Researcher: A tyrosine stands out at this site, on a strand beside a run of small hydrophobic residues. The target is a glycoside hydrolase domain-containing protein from Microbacterium lacticum, possibly just one domain of it.

The target sequence: PLVPATAGYVIVAPAVPEARVRLGDDAWLVIRAPGASRSRRFVRSVLLDGQPWTSAFLPHERIARGATLDIELSDEPEPWGS

The starting minibinder, 65 residues long: MNTIYKINGKEVTKKEFIEMIEKEELAHVAFLHIKIFELLHKQMPDKKLTITFPAEGHDYEITLS

Predicted structure:
Amino acid sequence: PLVPATAGYVIVAPAVPEARVRLGDDAWLVIRAPGASRSRRFVRSVLLDGQPWTSAFLPHERIARGATLDIELSDEPEPWGS
Amino acid sequence: MNTIYKINGKEVTKKEFIEMIEKEELAHVAFLHIKIFELLHKQMPDKKLTITFPAEGHDYEITLS
Repeated sequence: PLVPATAGYVIVAPAVPEARVRLGDDAWLVIRAPGASRSRRFVRSVLLDGQPWTSAFLPHERIARGATLDIELSDEPEPWGS
Repeated sequence: MNTIYKINGKEVTKKEFIEMIEKEELAHVAFLHIKIFELLHKQMPDKKLTITFPAEGHDYEITLS
């Protein structure tokens, strides 16, 4: 049978500084954005498991077994993800 | 699908959870997190997933199973 492929997720600037998702088998998706608030609007940089990630698109397979995203935010538009 | 909502570690109804999110003007933030979480669960429907996010002095939690 054919199942529609889920491409993944678009990374957008978080408005909360941390979210944690337990993925069942003791795997964790952790998203951190220090200083996140309603006034922060733009992603400056992203680290995926400590490594620079420059695309706004995040394939499902990259996070399905756990991952850490560390997001740096800016008050100004940034070239990240373009 | 069974969905459990908690605020500050205490189970609440869906209605209570949504009312708190709206009262704190967190609807746009919570909607984005919940939508991403639901999409993740669609990819892993046989797994129990729990998302936790702190906002405005409260710990919000959703479990999908």

How do they meet?

Modeller: The binder's second helix lies against that tyrosine, target Y9, while its second strand pairs with the target strand carrying R20 and R22. Every structure and outcome here is a computed prediction, with no experiment behind it. Each candidate is compared with the reference, the best design so far.

Researcher: Take L49V and T50F in the binder's second strand. L49 rests against target L23, and T50 pairs backbones with target R22.

Modeller: The modelled interface deteriorates. No reliable pose emerges, so the new contacts are unknown and neither replacement can be singled out.

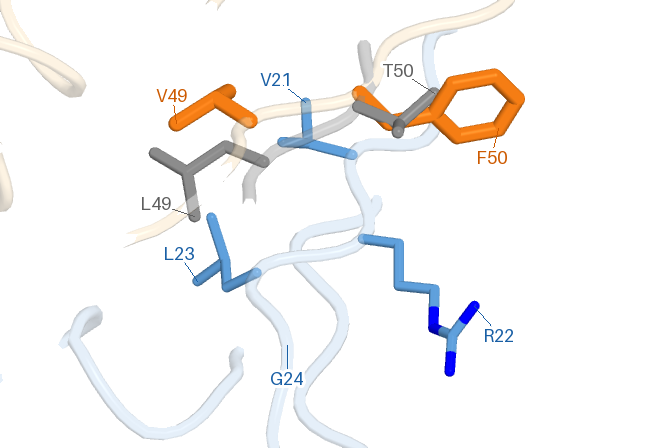
T50F and L49V near target V21, R22, L23 and G24, with old side chains gray, new ones orange and target residues blue. Throughout, dashed lines are the polar contacts of just the one model drawn; the text counts only contacts that most of the models share.

Researcher: What about L49Y, at that same contact with target L23, plus L39N at a helix position with no regular partner?

Modeller: This candidate scores below the reference, and its placement is uncertain. Tyrosine may be too bulky there, or asparagine, a poor helix former, may unsettle the helix.

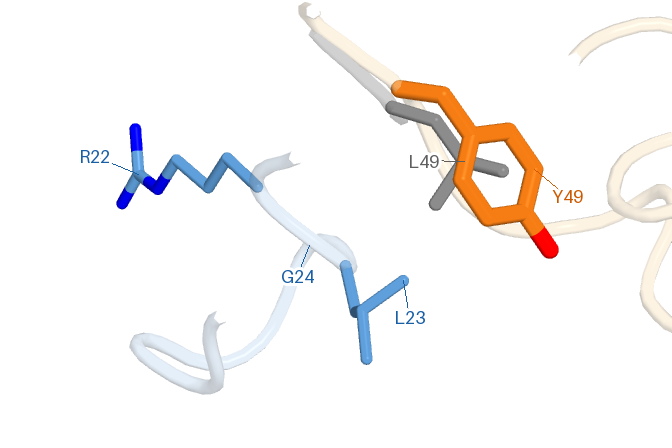
L49Y beside target R22, L23 and G24.

Researcher: E25 forms a salt bridge with target R38, and L40 leans on target Y9. What do E25V and L40I do?

Modeller: They make the modelled interface deteriorate, leaving no dependable pose. Valine cannot form the salt bridge, and isoleucine branches closer to the backbone than leucine. Either could matter.

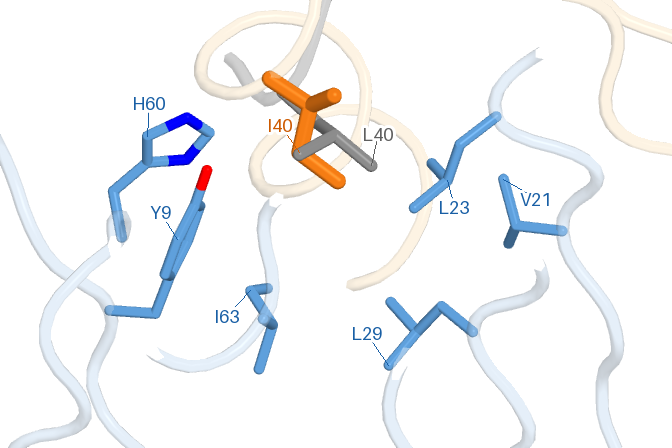
L40I among target Y9, V21, L23, L29, H60 and I63.

Researcher: Consider I36L and L39K in the helix. I36 touches target Y9, while L39 has no steady contact.

Modeller: The modelled interface improves, and this becomes the reference. L36 meets target L2 and Y9. K39 lies against target P4 and Y9 and hydrogen-bonds to the backbone of target A5 and T6. Lysine plausibly suits this spot because its carbon chain can cover a ring while its amine reaches carbonyls. Binder L32 and K35 also engage the target's N-terminus, and M44 reaches target L23, though V29 and L40 loosen their contacts.

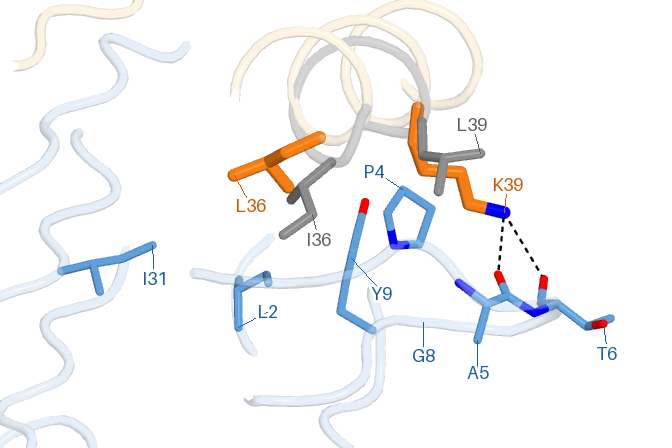
I36L and L39K with target L2, P4, A5, T6, G8, Y9 and I31.

Researcher: And M44P with F53L? M44, just past the helix, touches target L23 and H60, and F53, on the strand, covers target A19.

Modeller: The candidate scores far below the reference, without a trustworthy pose. Both replacements shorten hydrophobic side chains and proline constrains the backbone, so the interface may suffer at both ends.

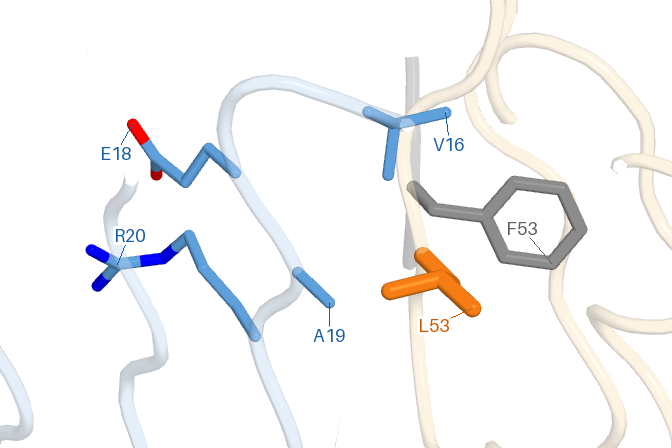
F53L near target V16, E18, A19 and R20, with the variant laid onto the earlier design's pose.

Researcher: K35 in the helix touches target P4, and T50 pairs with target R22. How do K35E and T50I fare?

Modeller: Below the reference, with the docking unresolved. Isoleucine can still make backbone hydrogen bonds, so the cause may lie in its greasier side chain or the charge reversal at 35.

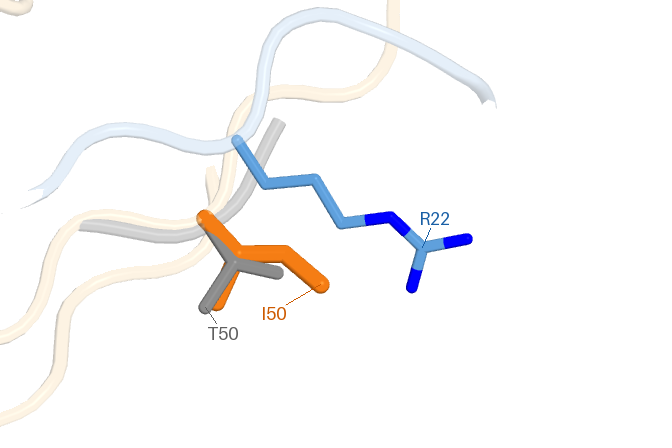
T50I beside target R22.

Researcher: Then F37Y and E56D? F37 in the helix sits against target V21, and loop residue E56 has a salt bridge with target R38.

Modeller: The modelled interface deteriorates, and no pose is convincing. A hydroxyl may be unwelcome against valine, or aspartate may be too short for the arginine.

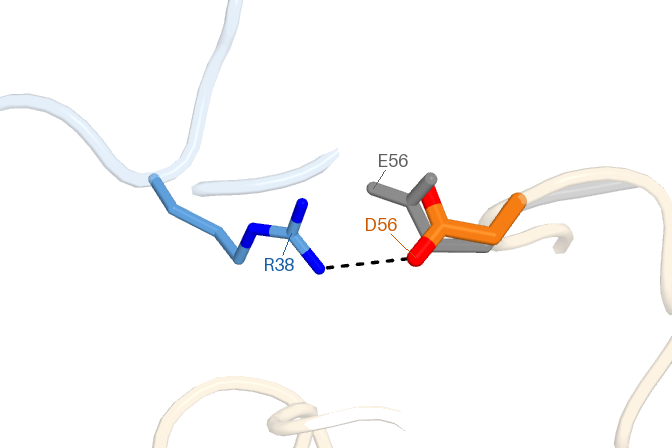
E56D beside target R38.

Researcher: Suppose L40Y, Q43Y and M44A come together. L40 grazes target Y9, V21, L23, L29, H60 and I63. Q43 touches target H60, and M44 touches target L23 and H60.

Modeller: That scores far below the reference and has no credible placement. The tyrosines could crowd this largely hydrophobic patch, while alanine gives up methionine's reach.

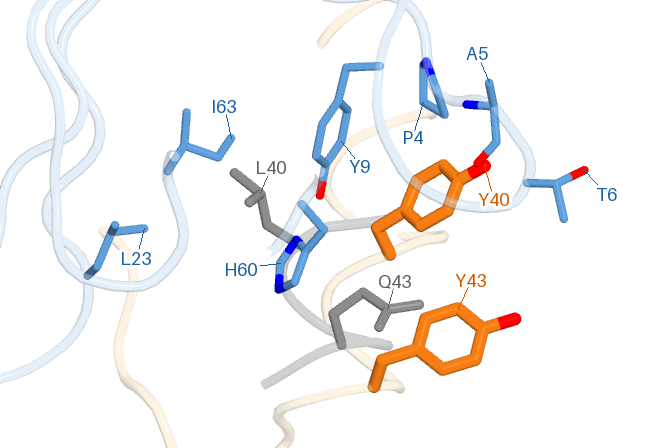
L40Y and Q43Y near target P4, A5, T6, Y9, L23, H60 and I63, with the variant laid onto the earlier design's pose.

Researcher: What of H33Y and Q43N, both in the helix? H33 only brushes target V16 and A19, and Q43 meets target H60.

Modeller: The pair scores above the reference and is carried forward. Y33 contacts target P1 and A19. N43 keeps target H60 and adds a hydrogen bond to target Y9. Binder L40 regains target Y9 and F53 reaches target V16, although M44 loses target L23. The larger ring and the shorter amide may each fit their surroundings more closely.

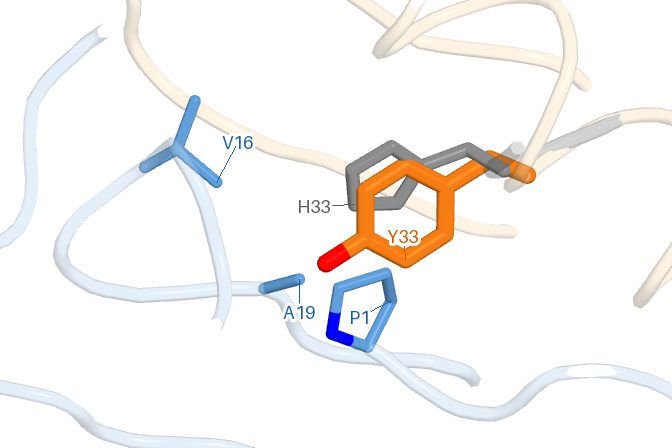
H33Y with target P1, V16 and A19.

Researcher: Now L26Q, V29F and A55R. Loop residue L26 rests on target R38, V29 skims target A15 and V16, and A55 skims target V16.

Modeller: Here the modelled interface deteriorates, with no settled pose. Phenylalanine or arginine may be too large beside that target loop, and glutamine sacrifices a hydrophobic contact.

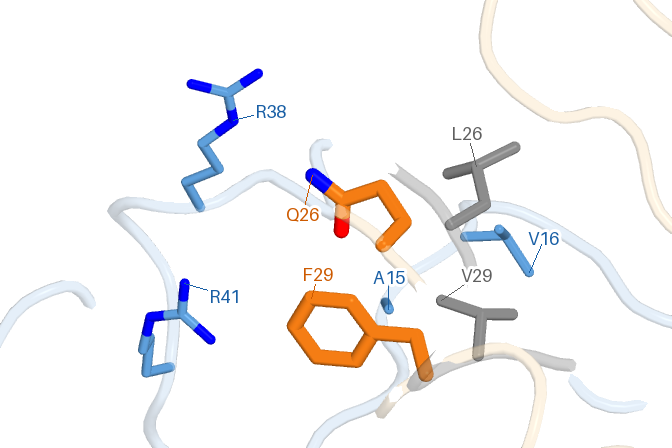
V29F and L26Q near target A15, V16, R38 and R41.

Researcher: In the loop after the helix, M44 touches target H60 and A64, and K47 touches target G24. What follows from M44K and K47M?

Modeller: A score far below the reference, and an uncertain pose. Lysine is about as long as methionine, but its charge may be costly on this patch. K47M could also contribute.

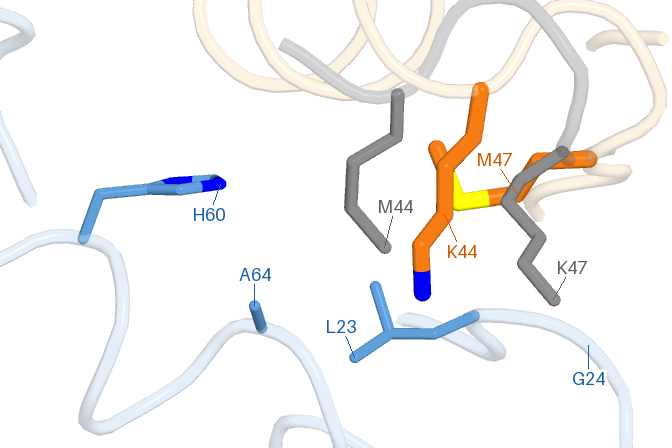
M44K and K47M near target L23, G24, H60 and A64.

Researcher: And L40F with M44F? L40 lies against target Y9, and M44 against target H60 and A64.

Modeller: The modelled interface deteriorates sharply, and no pose can be trusted. Both positions stay hydrophobic, which suggests that shape matters too: rigid rings may not fit where flexible chains do.

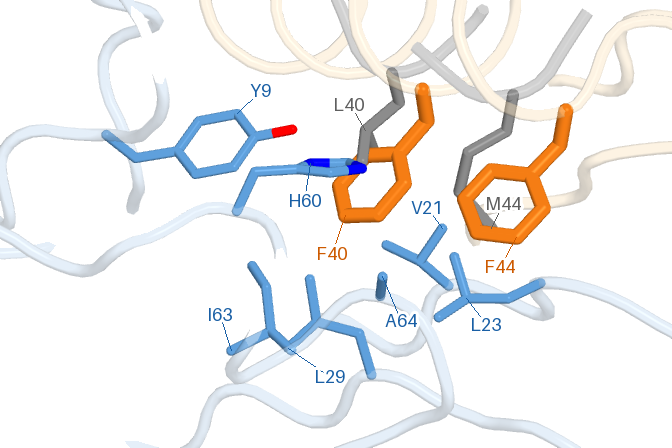
L40F and M44F among target Y9, V21, L23, L29, H60, I63 and A64.

Researcher: T50 and T52 pair backbones with target R22 and R20, respectively. What happens with T50E and T52Y?

Modeller: The candidate scores about level, so the reference stays. The pairing persists, E50 lies against target R22, and Y52 meets target R20 and W28, while binder F53 loses target V16. The added contacts bring no net gain, perhaps because the backbone does most of the work here.

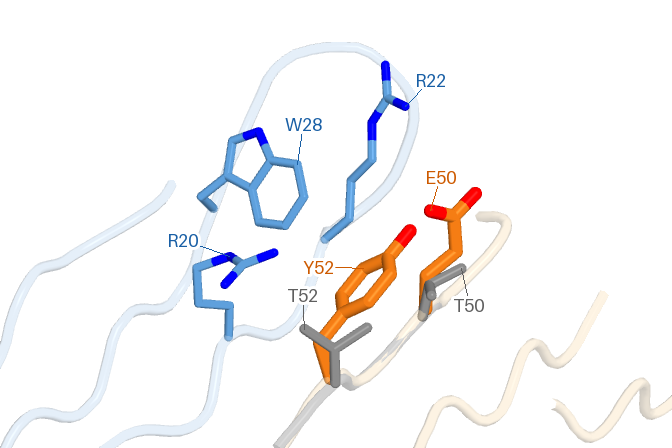
T52Y and T50E with target R20, R22 and W28.

Researcher: How about A30N and K48T? A30, in the helix, has no regular partner, and K48, in the loop, shares a backbone hydrogen bond with target G24.

Modeller: The modelled interface improves, giving a new reference. T48 keeps that bond and N30 still lacks a partner. Elsewhere, binder L32 gains target V12, Y33 trades target P1 for V16, and K39 bonds to the backbone of target G8. Binder E24 and L26 lose contacts with target R38. Any benefit seems indirect, perhaps a shift in how the helix sits.

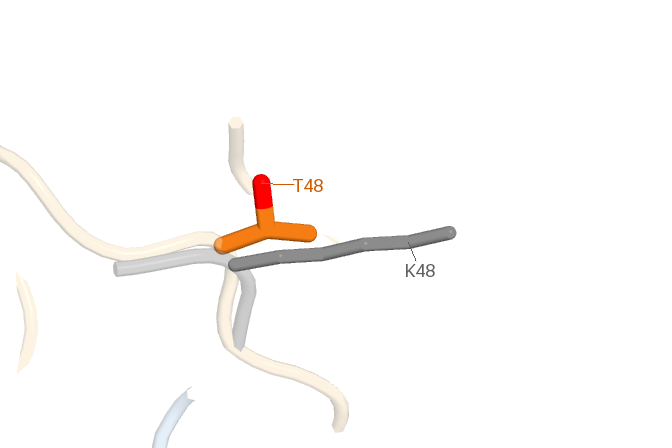
K48T, with no target residue close enough to be drawn.

Researcher: Take E25D, V29I and L40V. E25 has its salt bridge with target R38, V29 lightly touches target A15 and V16, and L40 meets target Y9.

Modeller: They score far below the reference. Yet D25 keeps the salt bridge, I29 contacts target V16, and V40 still reaches target Y9. The contacts do not explain the drop, though valine might fill the space at 40 less well than leucine.

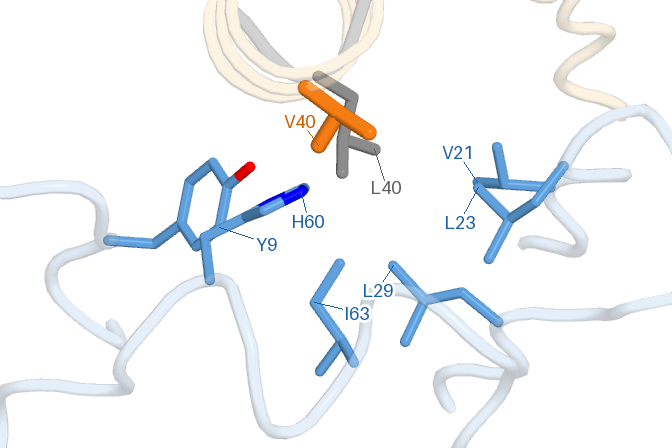
L40V among target Y9, V21, L23, L29, H60 and I63.

Researcher: On the strand, I51 lies against target V21, and P54 grazes target V16 and E18. What do I51L and P54K bring?

Modeller: A score above the reference, so both are kept. L51 and K54 have the same partners as before, leaving the gain unexplained by contacts. Leucine may fit better, or removing proline may relax the strand.

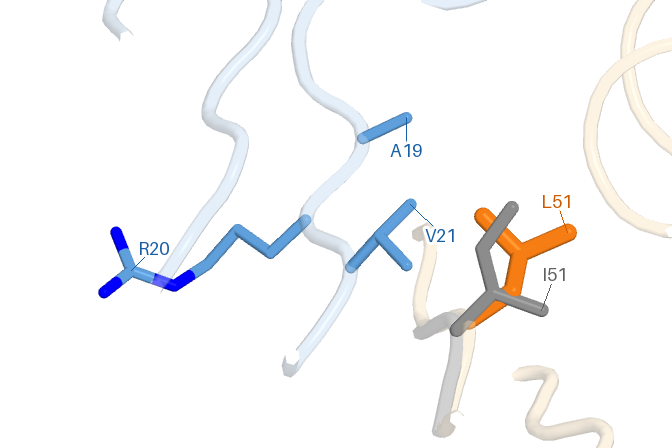
I51L with target A19, R20 and V21.

Researcher: What about E24D and T50Y? Loop residue E24 just brushes target R38, and T50 pairs with target R22.

Modeller: The modelled interface deteriorates severely. D24 has no steady contact, while Y50 keeps the pairing and lies against target R22. Binder V29 gains target A15 and L32 loses target V12. These modest changes hardly account for such a fall.

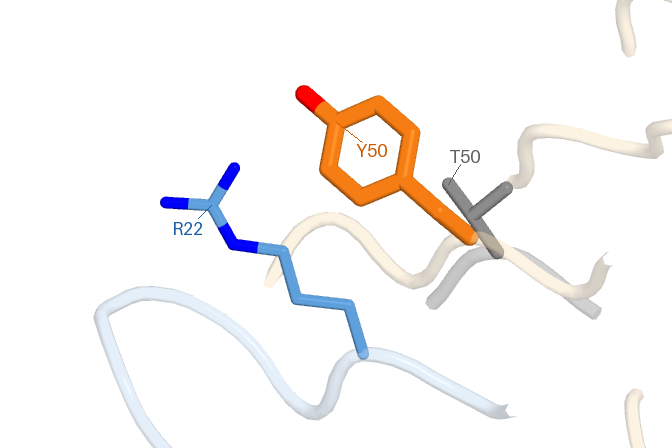
T50Y beside target R22.

Researcher: And T3V, E24V and L49T? T3, in the first strand, has no regular partner, E24 brushes target R38, and L49 rests against target L23.

Modeller: This candidate scores far above the reference and replaces it. Neither valine makes a steady contact, and T49 only grazes target R22 and L23. Binder E25 settles against target R38 and L26 gains target A15 and R41. Meanwhile Y33 leaves target V16 and A19, and E56 loses its salt bridge. The binder may be reseating, but no single replacement can take the credit.

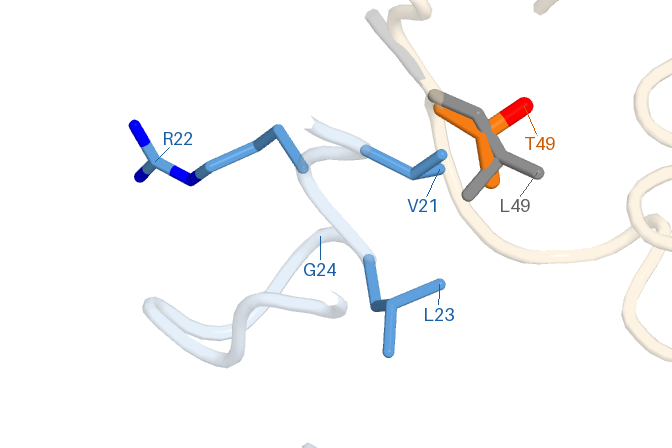
L49T beside target V21, R22, L23 and G24.

Researcher: Which design is best overall?

Modeller: That one, which scores far above the start and has a confidently predicted interface. It carries T3V, E24V, A30N, H33Y, I36L, L39K, Q43N, K48T, L49T, I51L and P54K.

Its sequence: MNVIYKINGKEVTKKEFIEMIEKVELAHVNFLYIKLFEKLHKNMPDKTTTLTFKAEGHDYEITLS

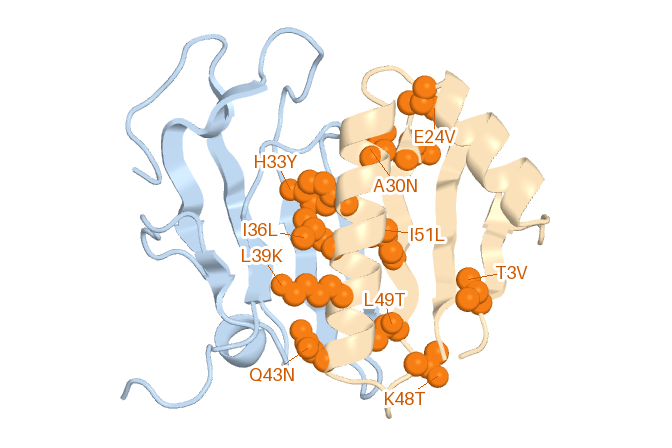
The final complex, with the target pale blue, the binder pale orange and side chains that differ from the start as orange spheres.

Researcher: What does this target want from a binder?

Modeller: The predictions favor surrounding target Y9 with leucines at binder positions 36 and 40, a lysine at 39 that also reaches the target backbone, and a short amide at 43 for a hydrogen bond. Binder F37, M44 and F53 supply hydrophobic cover for target V21, L23 and A19, respectively.

Along the target loop from V12 to A15, they favor the binder's aliphatic L26, V29 and L32, plus Y33, which bonds to the backbone of target V12. An acidic side chain at binder 25 meets target R38. Binder positions 48, 50 and 52 pair through their backbones with target G24, R22 and R20, and threonine suffices at each.

They disfavor disturbing binder L40 or M44, since every candidate that does so scores lower, and the same holds for phenylalanine, isoleucine or tyrosine at 50. All those replacements come with others, so these cautions rest on recurring patterns and remain inferences.